An asparagine on one of the target's helices sits at the heart of this site, hydrogen-bonding to the binder's backbone as it winds past. The target is a helix-turn-helix transcriptional regulator from Actinomycetes, and the binder is a 65-residue minibinder. All the structures and binding effects described here are computed, and none is measured.

Target sequence: MARATAPRKHSARPAPPRKRRYRERSGLTAALDVVGERWTLLLVRELLRAPRRYGELLEALPGIGTNLLVNRVRDLEAAGVLRRVLAPSPQSAVVYELTDRGRTLGPAVDALEAWGDASIDR

Starting binder: EPEPVVDAEAEIRRLFPDDPNALDLFFYAFYDVYPDDVDEDSNLISAETFEEALRRFRKLRAALQ

Folding the sequences together gives this model.
């Protein structure tokens, strides 16, 4: 399917905006398929700093909704970027952490941050 | 009429006010029942989805005790 068709409007509610897919297939579009959504690289940056509990991610990403955070975590786990770790008693803690593959995003996050910092300084 | 909805974060904090890990564990359990049609722009899920996630959360929480 080279071009996705727009979904039909349901009877009662407007549909959310539909995301388009890249027709180009390259390393950059493959990366963007994984990290190109809003909030995703900020989530990765938080996890580069430390494994985090779900509540800690909500606090670290002010304005993110709970449904959106769940979607981003699920997408990143499916892409092999992060994993969920469930610790047993007595501290039944669930943490999210980057996989080894996910940690290789570090230089890219750093480069984007440096590029953005140069813009803010102006 | 619209389907009943729940703010899952608020409801879990209300149901388990003395358990700082409840939210994290609930969203671990919610992960497995996450519907394809959830509205990412809101914090609300259907009451049906919430109840299924809560059932799994309670089972998981009991097994970890």
């Amino acid at each position: 399917m080279a071009r996705a068709t727009a979904p039909r409007k349901h009877s009662a509610r407007p549909a959310p905006p539909r995301k388009r897919r890249y027709r180009e297939r390259s390393g950059l579009t493959a990366a963007l398929d994984v990290v190109g959504e809003r909030w995703t690289l900020l989530l990765v940056r938080e996890l580069l700093r430390a494994p985090r509990r779900y509540g800690e991610l909500l606090e670290a990403l002010p304005g993110i909704g709970t449904n959106l955070l769940v979607n981003r975590v699920r997408d990143l786990e499916a892409a092999g970027v992060l994993r969920r770790v469930l610790a047993p008693s007595p501290q039944s803690a669930v943490v999210y952490e980057l996989t080894d593959r996910g940690r290789t995003l570090g230089p890219a996050v750093d480069a984007l941050e440096a590029w953005g910092d140069a813009s803010i300084d102006r | 009429e619209p389907e009943p909805v729940v703010d899952a974060e608020a409801e879990i904090r209300r149901l388990f006010p003395d358990d700082p890990n409840a939210l994290d564990l609930f969203f671990y359990a919610f992960y497995d029942v996450y519907p394809d049609d959830v509205d990412e722009d809101s914090n609300l899920i259907s009451a049906e989805t919430f109840e299924e996630a809560l059932r799994r959360f309670r089972k998981l929480r009991a097994a970890l005790q």

That asparagine is the target's Asn67. The binder's second helix lies across a surface running from the target's Arg53 and Tyr54 past Val70 to Arg84, and the loop that follows meets Asn67 and its neighbours.

What does Tyr34Leu do in this binder loop, where the tyrosine rests against the target's Val70, Asn71 and Arg74 and hydrogen-bonds to Asn71 and the Asn67 backbone? The variant is predicted to bind better and becomes the current lead. Leucine gives up those hydrogen bonds but touches Asn67 and Val70, and both it and the binder's Tyr31 gain backbone hydrogen bonds to Arg74. A smaller nonpolar side chain may let this stretch settle closer to the arginine.

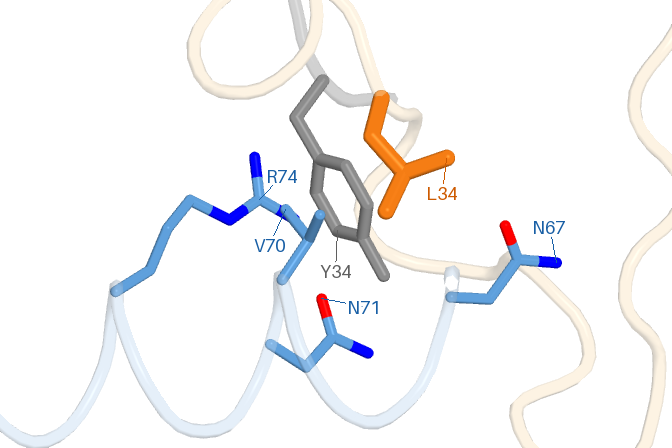
Tyr34Leu beside the target's Asn67, Val70, Asn71 and Arg74, with the old side chain gray, the new one orange and target residues blue. Each close-up shows one of several predicted models, with close polar atoms joined by dashes; the text counts only contacts that most of the models share.

How does Phe30Leu fare, replacing a ring on the binder's second helix that leans on the target's Val70? Predicted affinity is higher, and the substitution joins the current lead. Leucine only grazes Val70, so the contacts do not explain the gain.

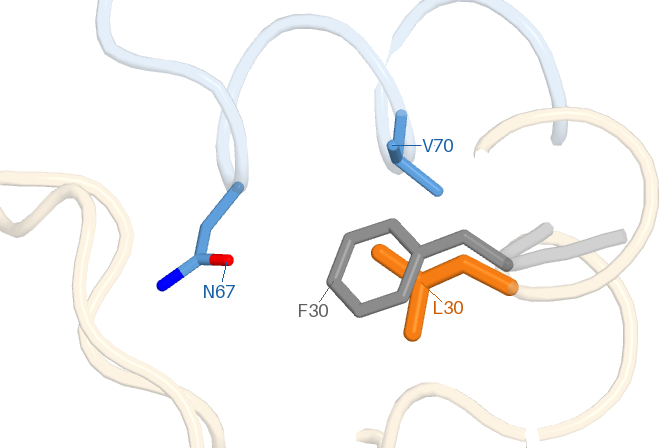
Phe30Leu near the target's Asn67 and Val70.

What about Leu34Arg, when the binder's leucine touches the target's Val70 and bonds through its backbone to Arg74? This variant is predicted to bind worse, so leucine stays. Arginine keeps those contacts and adds a hydrogen bond to the target's Asn71, but it brings a positive charge close to Arg74. The repulsion probably outweighs the new bond.

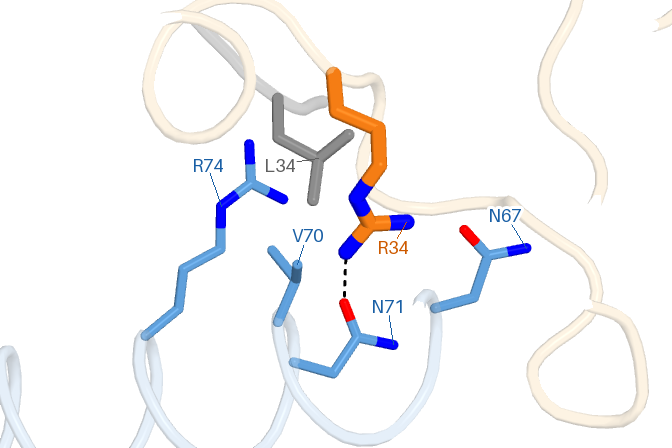
Leu34Arg among the target's Asn67, Val70, Asn71 and Arg74.

The binder's Asp24 forms a salt bridge with the target's Arg53 and hydrogen-bonds to the backbone of Tyr54 and Gly55, while its loop residue Asp37 touches the target's Pro16. What follows from Asp24Met with Asp37Phe? Predicted affinity is far lower than the current lead's. The complex cannot be modelled reliably, so there are no new contacts to read. Losing the polar bonds of Asp24 is a plausible cause, though the substitutions are not separated here.

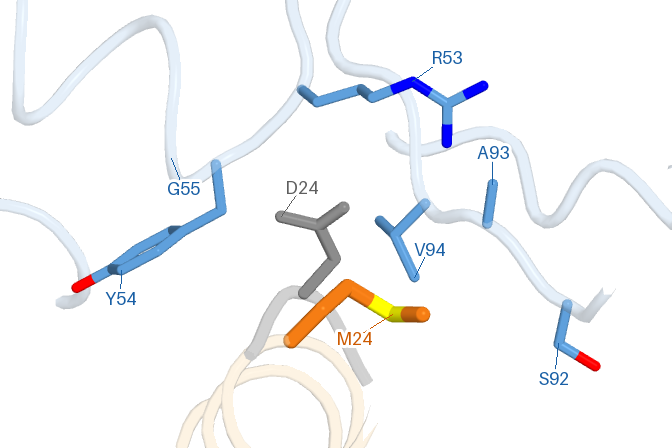
Asp24Met with the target's Arg53, Tyr54, Gly55 and Val94.

What happens with Asp41Ser, at a binder loop position that has no lasting contact with the target? Predicted affinity is about the same, and the current lead keeps its aspartate. Serine finds no steady partner either, which probably explains the indifference.

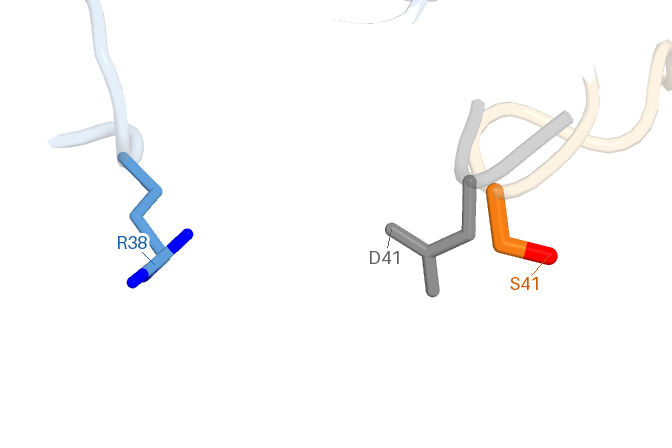
Asp41Ser and the target's Arg38.

The binder's Phe27 lies against the target's Tyr54, Thr66 and Val70. Its Glu40 touches the target's Leu68, hydrogen-bonds to Asn71 and forms a salt bridge with Arg72. How do Phe27Ile and Glu40Met perform together? The pair is predicted to bind far worse. Isoleucine reaches only Tyr54, and the binder's Asp24 loses its bond to that residue's backbone. Methionine lies along Asn67, Leu68 and Asn71 without the glutamate's polar bonds. Either substitution could be responsible, or both.

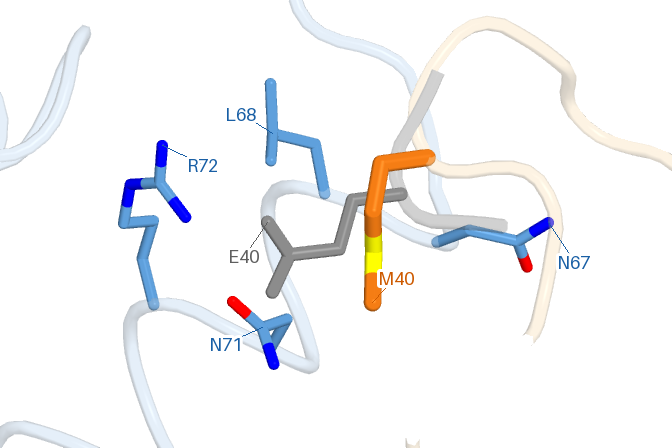
Glu40Met beside the target's Asn67, Leu68, Asn71 and Arg72.

What if one binder ring gains a hydroxyl and another loses one, through Phe27Tyr and Tyr31Phe? Phe27 meets the target's Tyr54, Thr66 and Val70, while Tyr31 lies against Val73, Arg74 and Arg84 and hydrogen-bonds to Glu77. Predicted binding is essentially unchanged, and neither substitution is kept. Tyr27 retains the old ring's partners. Phe31 loses the bond to Glu77 but also reaches the target's Tyr54, Val70 and Tyr96. Wider nonpolar contact may offset the lost bond, although the substitutions could also be cancelling each other.

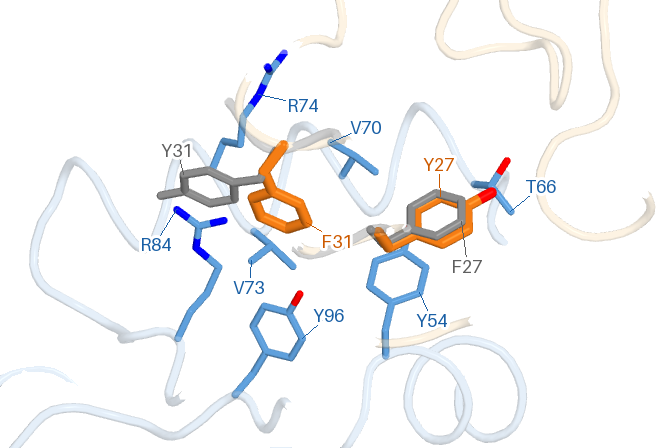
Phe27Tyr and Tyr31Phe with the target's Tyr54, Thr66, Val70, Val73, Arg74, Arg84 and Tyr96.

How does the target's patch of Tyr54, Thr66 and Val70 respond when Phe27Trp enlarges the binder ring that covers it? Predicted affinity is lower than the current lead's. Tryptophan keeps Tyr54 but trades Thr66 and Val70 for Leu58, and the binder's Asp24 loses its hydrogen bond to the Tyr54 backbone. The bulkier ring seems to sit differently and disturb its polar neighbour.

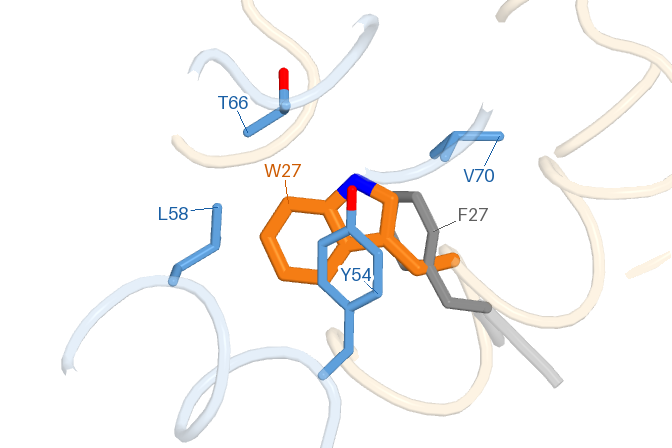
Phe27Trp among the target's Tyr54, Leu58, Thr66 and Val70.

What is the effect of Glu40Ile alone, given that the binder's glutamate touches the target's Leu68 and bonds to Asn71 and Arg72? The variant is predicted to bind much worse. Isoleucine still touches Leu68 and Asn71, but its side chain can form neither the hydrogen bond nor the salt bridge. Filling the space is apparently no substitute for the carboxylate.

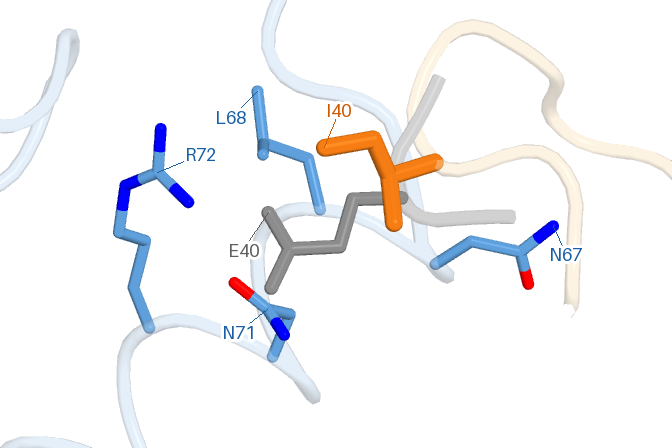
Glu40Ile next to the target's Asn67, Leu68, Asn71 and Arg72.

In the binder's loop, Leu34 contacts the target's Val70 and Arg74, and Val38 rests on Asn67. Where do Leu34Tyr and Val38Tyr together leave the design? Its predicted affinity is far lower. Tyr34 keeps the leucine's partners and hydrogen-bonds to Asn67, which Tyr38 also touches, so no lost contact explains the drop. The first substitution undoes an earlier gain, and the large rings may crowd the loop, but the share belonging to each is unknown.

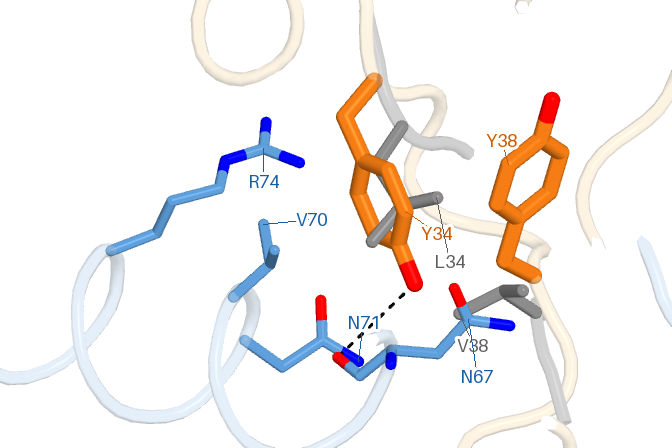
Leu34Tyr and Val38Tyr with the target's Asn67, Val70, Asn71 and Arg74.

And Pro35Tyr, at a binder loop residue that only brushes the target's Arg74? This is predicted to bind worse than the current lead. Tyrosine makes no lasting target contact, and elsewhere the binder's Asn21 loses a hydrogen bond to the backbone of the target's Gln91. Proline restricts the backbone, so its role may be to hold the loop in shape.

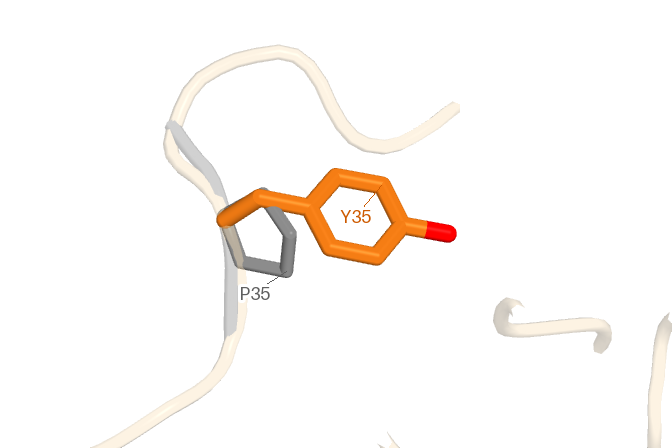
Pro35Tyr, with the old binder laid onto the new pose and no target residue near enough to draw.

What comes of Asp32Gln, where the aspartate on the binder's second helix makes glancing contact with the target's Arg84? Predicted affinity is lower. Glutamine makes similarly faint contact with the target's Arg74 instead. The contacts say little, but a negative charge near these arginines may help even without a close pairing.

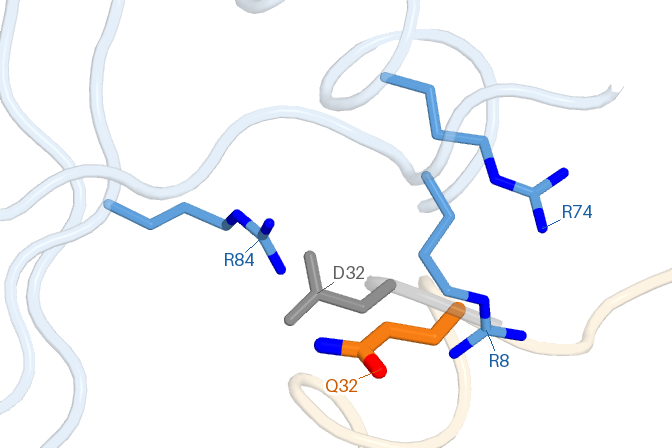
Asp32Gln with the target's Arg8, Arg74 and Arg84.

How does a small polar residue do when Glu40Ser replaces the binder glutamate that engages the target's Leu68, Asn71 and Arg72? It is predicted to bind far worse. Serine keeps only the contact with Leu68. Taken with the isoleucine and methionine variants, this suggests that the position needs glutamate's combination of reach and negative charge.

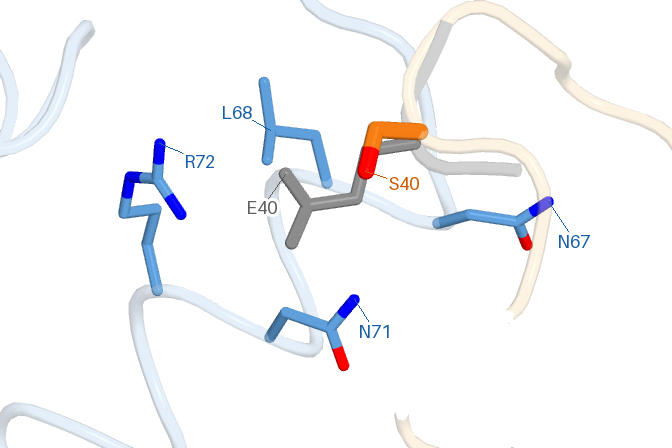
Glu40Ser near the target's Asn67, Leu68, Asn71 and Arg72.

The binder's Phe27 covers the target's Tyr54, Thr66 and Val70, and its Ser42 bonds through the backbone to Asn67. What do Phe27Leu and Ser42Gln do in combination? Predicted affinity falls far below the current lead's. Both new residues keep those contacts, yet the binder's Tyr28 loses its backbone hydrogen bond to the target's Arg84, and its Tyr31 leaves the target's Val73. The second helix may have shifted, though neither substitution can be singled out.

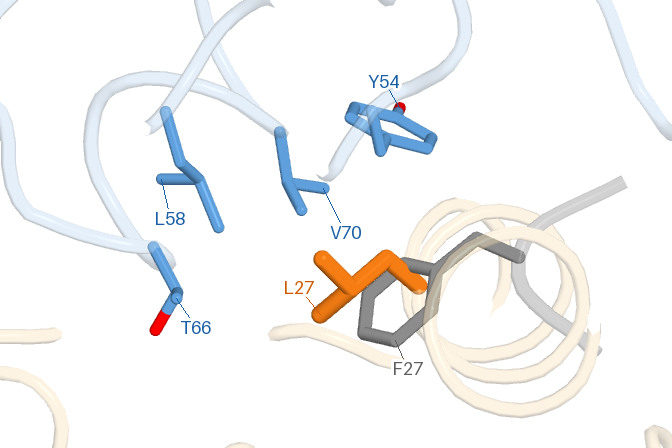
Phe27Leu beside the target's Tyr54, Leu58, Thr66 and Val70.

What does Asp24Gln alone do to the binder, whose aspartate pairs with the target's Arg53 and bonds to the backbone of Tyr54 and Gly55? The variant is predicted to bind much worse. Glutamine still lies against Arg53, but the salt bridge and the hydrogen bonds are gone. A short carboxylate suits the exposed backbone amides at the start of a helix, and a longer, neutral side chain probably cannot take its place. The earlier variant containing Asp24Met fits this reading.

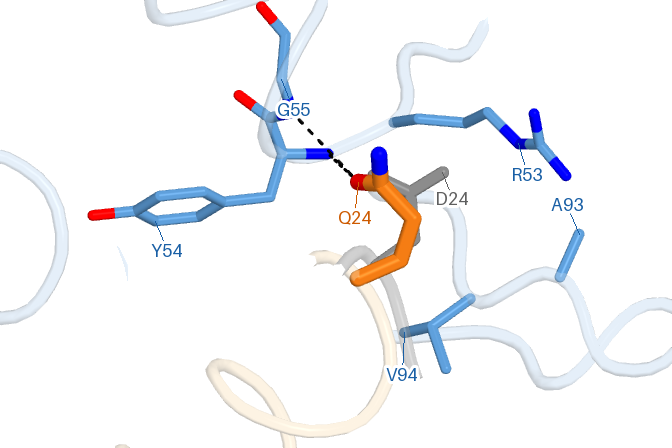
Asp24Gln with the target's Arg53, Tyr54, Gly55, Ala93 and Val94.

What about Leu34Lys with Asp41Leu, changing the binder leucine that meets the target's Val70 and Arg74, and an aspartate with no steady partner? Predicted affinity is far lower, and the current lead stands. Lysine touches the target's Asn67 and Val70 and hydrogen-bonds to Asn71, but places its charge near Arg74, while Leu41 finds no lasting contact. Repulsion would agree with the Leu34Arg result, though an exposed leucine at position 41 may add a cost of its own.

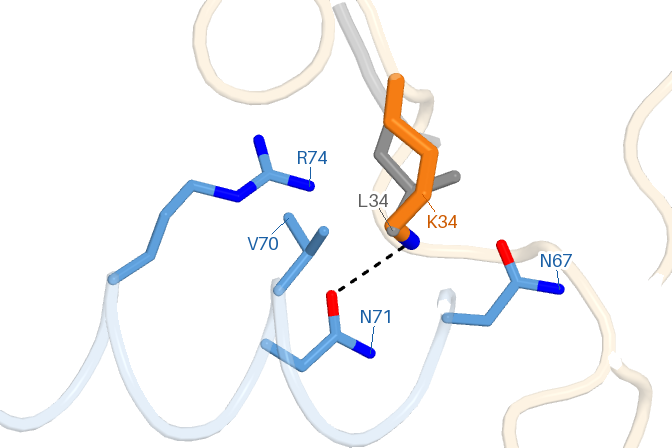
Leu34Lys among the target's Asn67, Val70, Asn71 and Arg74.

In the current lead, Glu9 on the first helix only skims the target's Leu58 and Thr66, and Pro20 on the second just reaches the target's Arg53. How do Glu9Leu and Pro20Glu fare together? The variant is predicted to bind better, and both substitutions are kept. Leu9 settles against Leu58 and Thr66, while Glu20 remains in marginal contact with Arg53. The binder's Asn43 now rests against Thr66 too, although its Phe27 parts from the target's Val70. Better nonpolar contact could explain the gain, as could an added negative charge near Arg53, and neither substitution is tested alone.

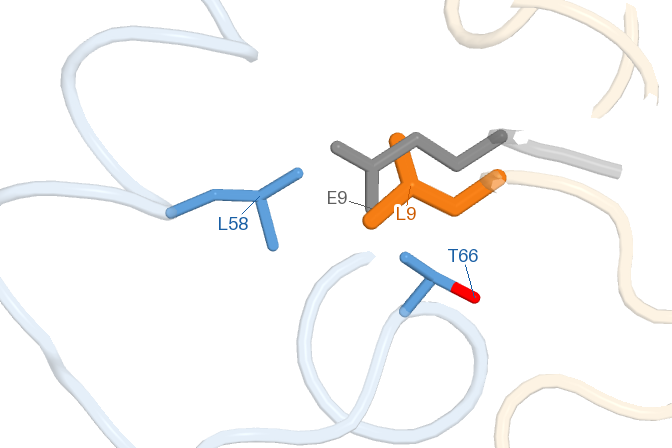
Glu9Leu beside the target's Leu58 and Thr66.

That variant is the best design overall. It carries Glu9Leu, Pro20Glu, Phe30Leu and Tyr34Leu, is predicted to bind far better than the starting binder, and has a confidently modelled interface.

Final binder: EPEPVVDALAEIRRLFPDDENALDLFFYALYDVLPDDVDEDSNLISAETFEEALRRFRKLRAALQ

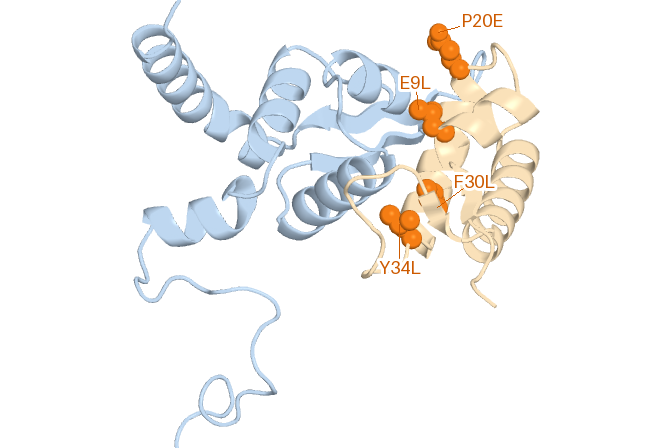
The whole final complex, with the target pale blue, the binder pale orange and the side chains that differ from the start as orange spheres.

For this target, the predictions favor a binder with precisely placed acids on either side of a nonpolar centre. The binder's Asp24 pairs with the target's Arg53 and the backbone of Tyr54 and Gly55, while its Glu40 engages Asn71 and Arg72. Every variant that replaces either acid has far lower predicted affinity. Between them, the models favor aromatic rings the size of phenylalanine or tyrosine at binder positions 27 and 31, and leucine over the original rings at 30 and 34. The backbone of binder residues 39, 42 and 44 holds the target's Asn67, and the binder's Tyr28 lies against the target's Arg84.

At the edges, the predictions favor Leu9 and Glu20 as a pair, along with keeping the binder's Pro35 and Asp32, the latter forming a salt bridge with Arg84 in the final model. They disfavor tryptophan at position 27, tyrosines at 34 and 38 together, and a positive charge at 34, beside the target's Arg74, even when it brings a new hydrogen bond.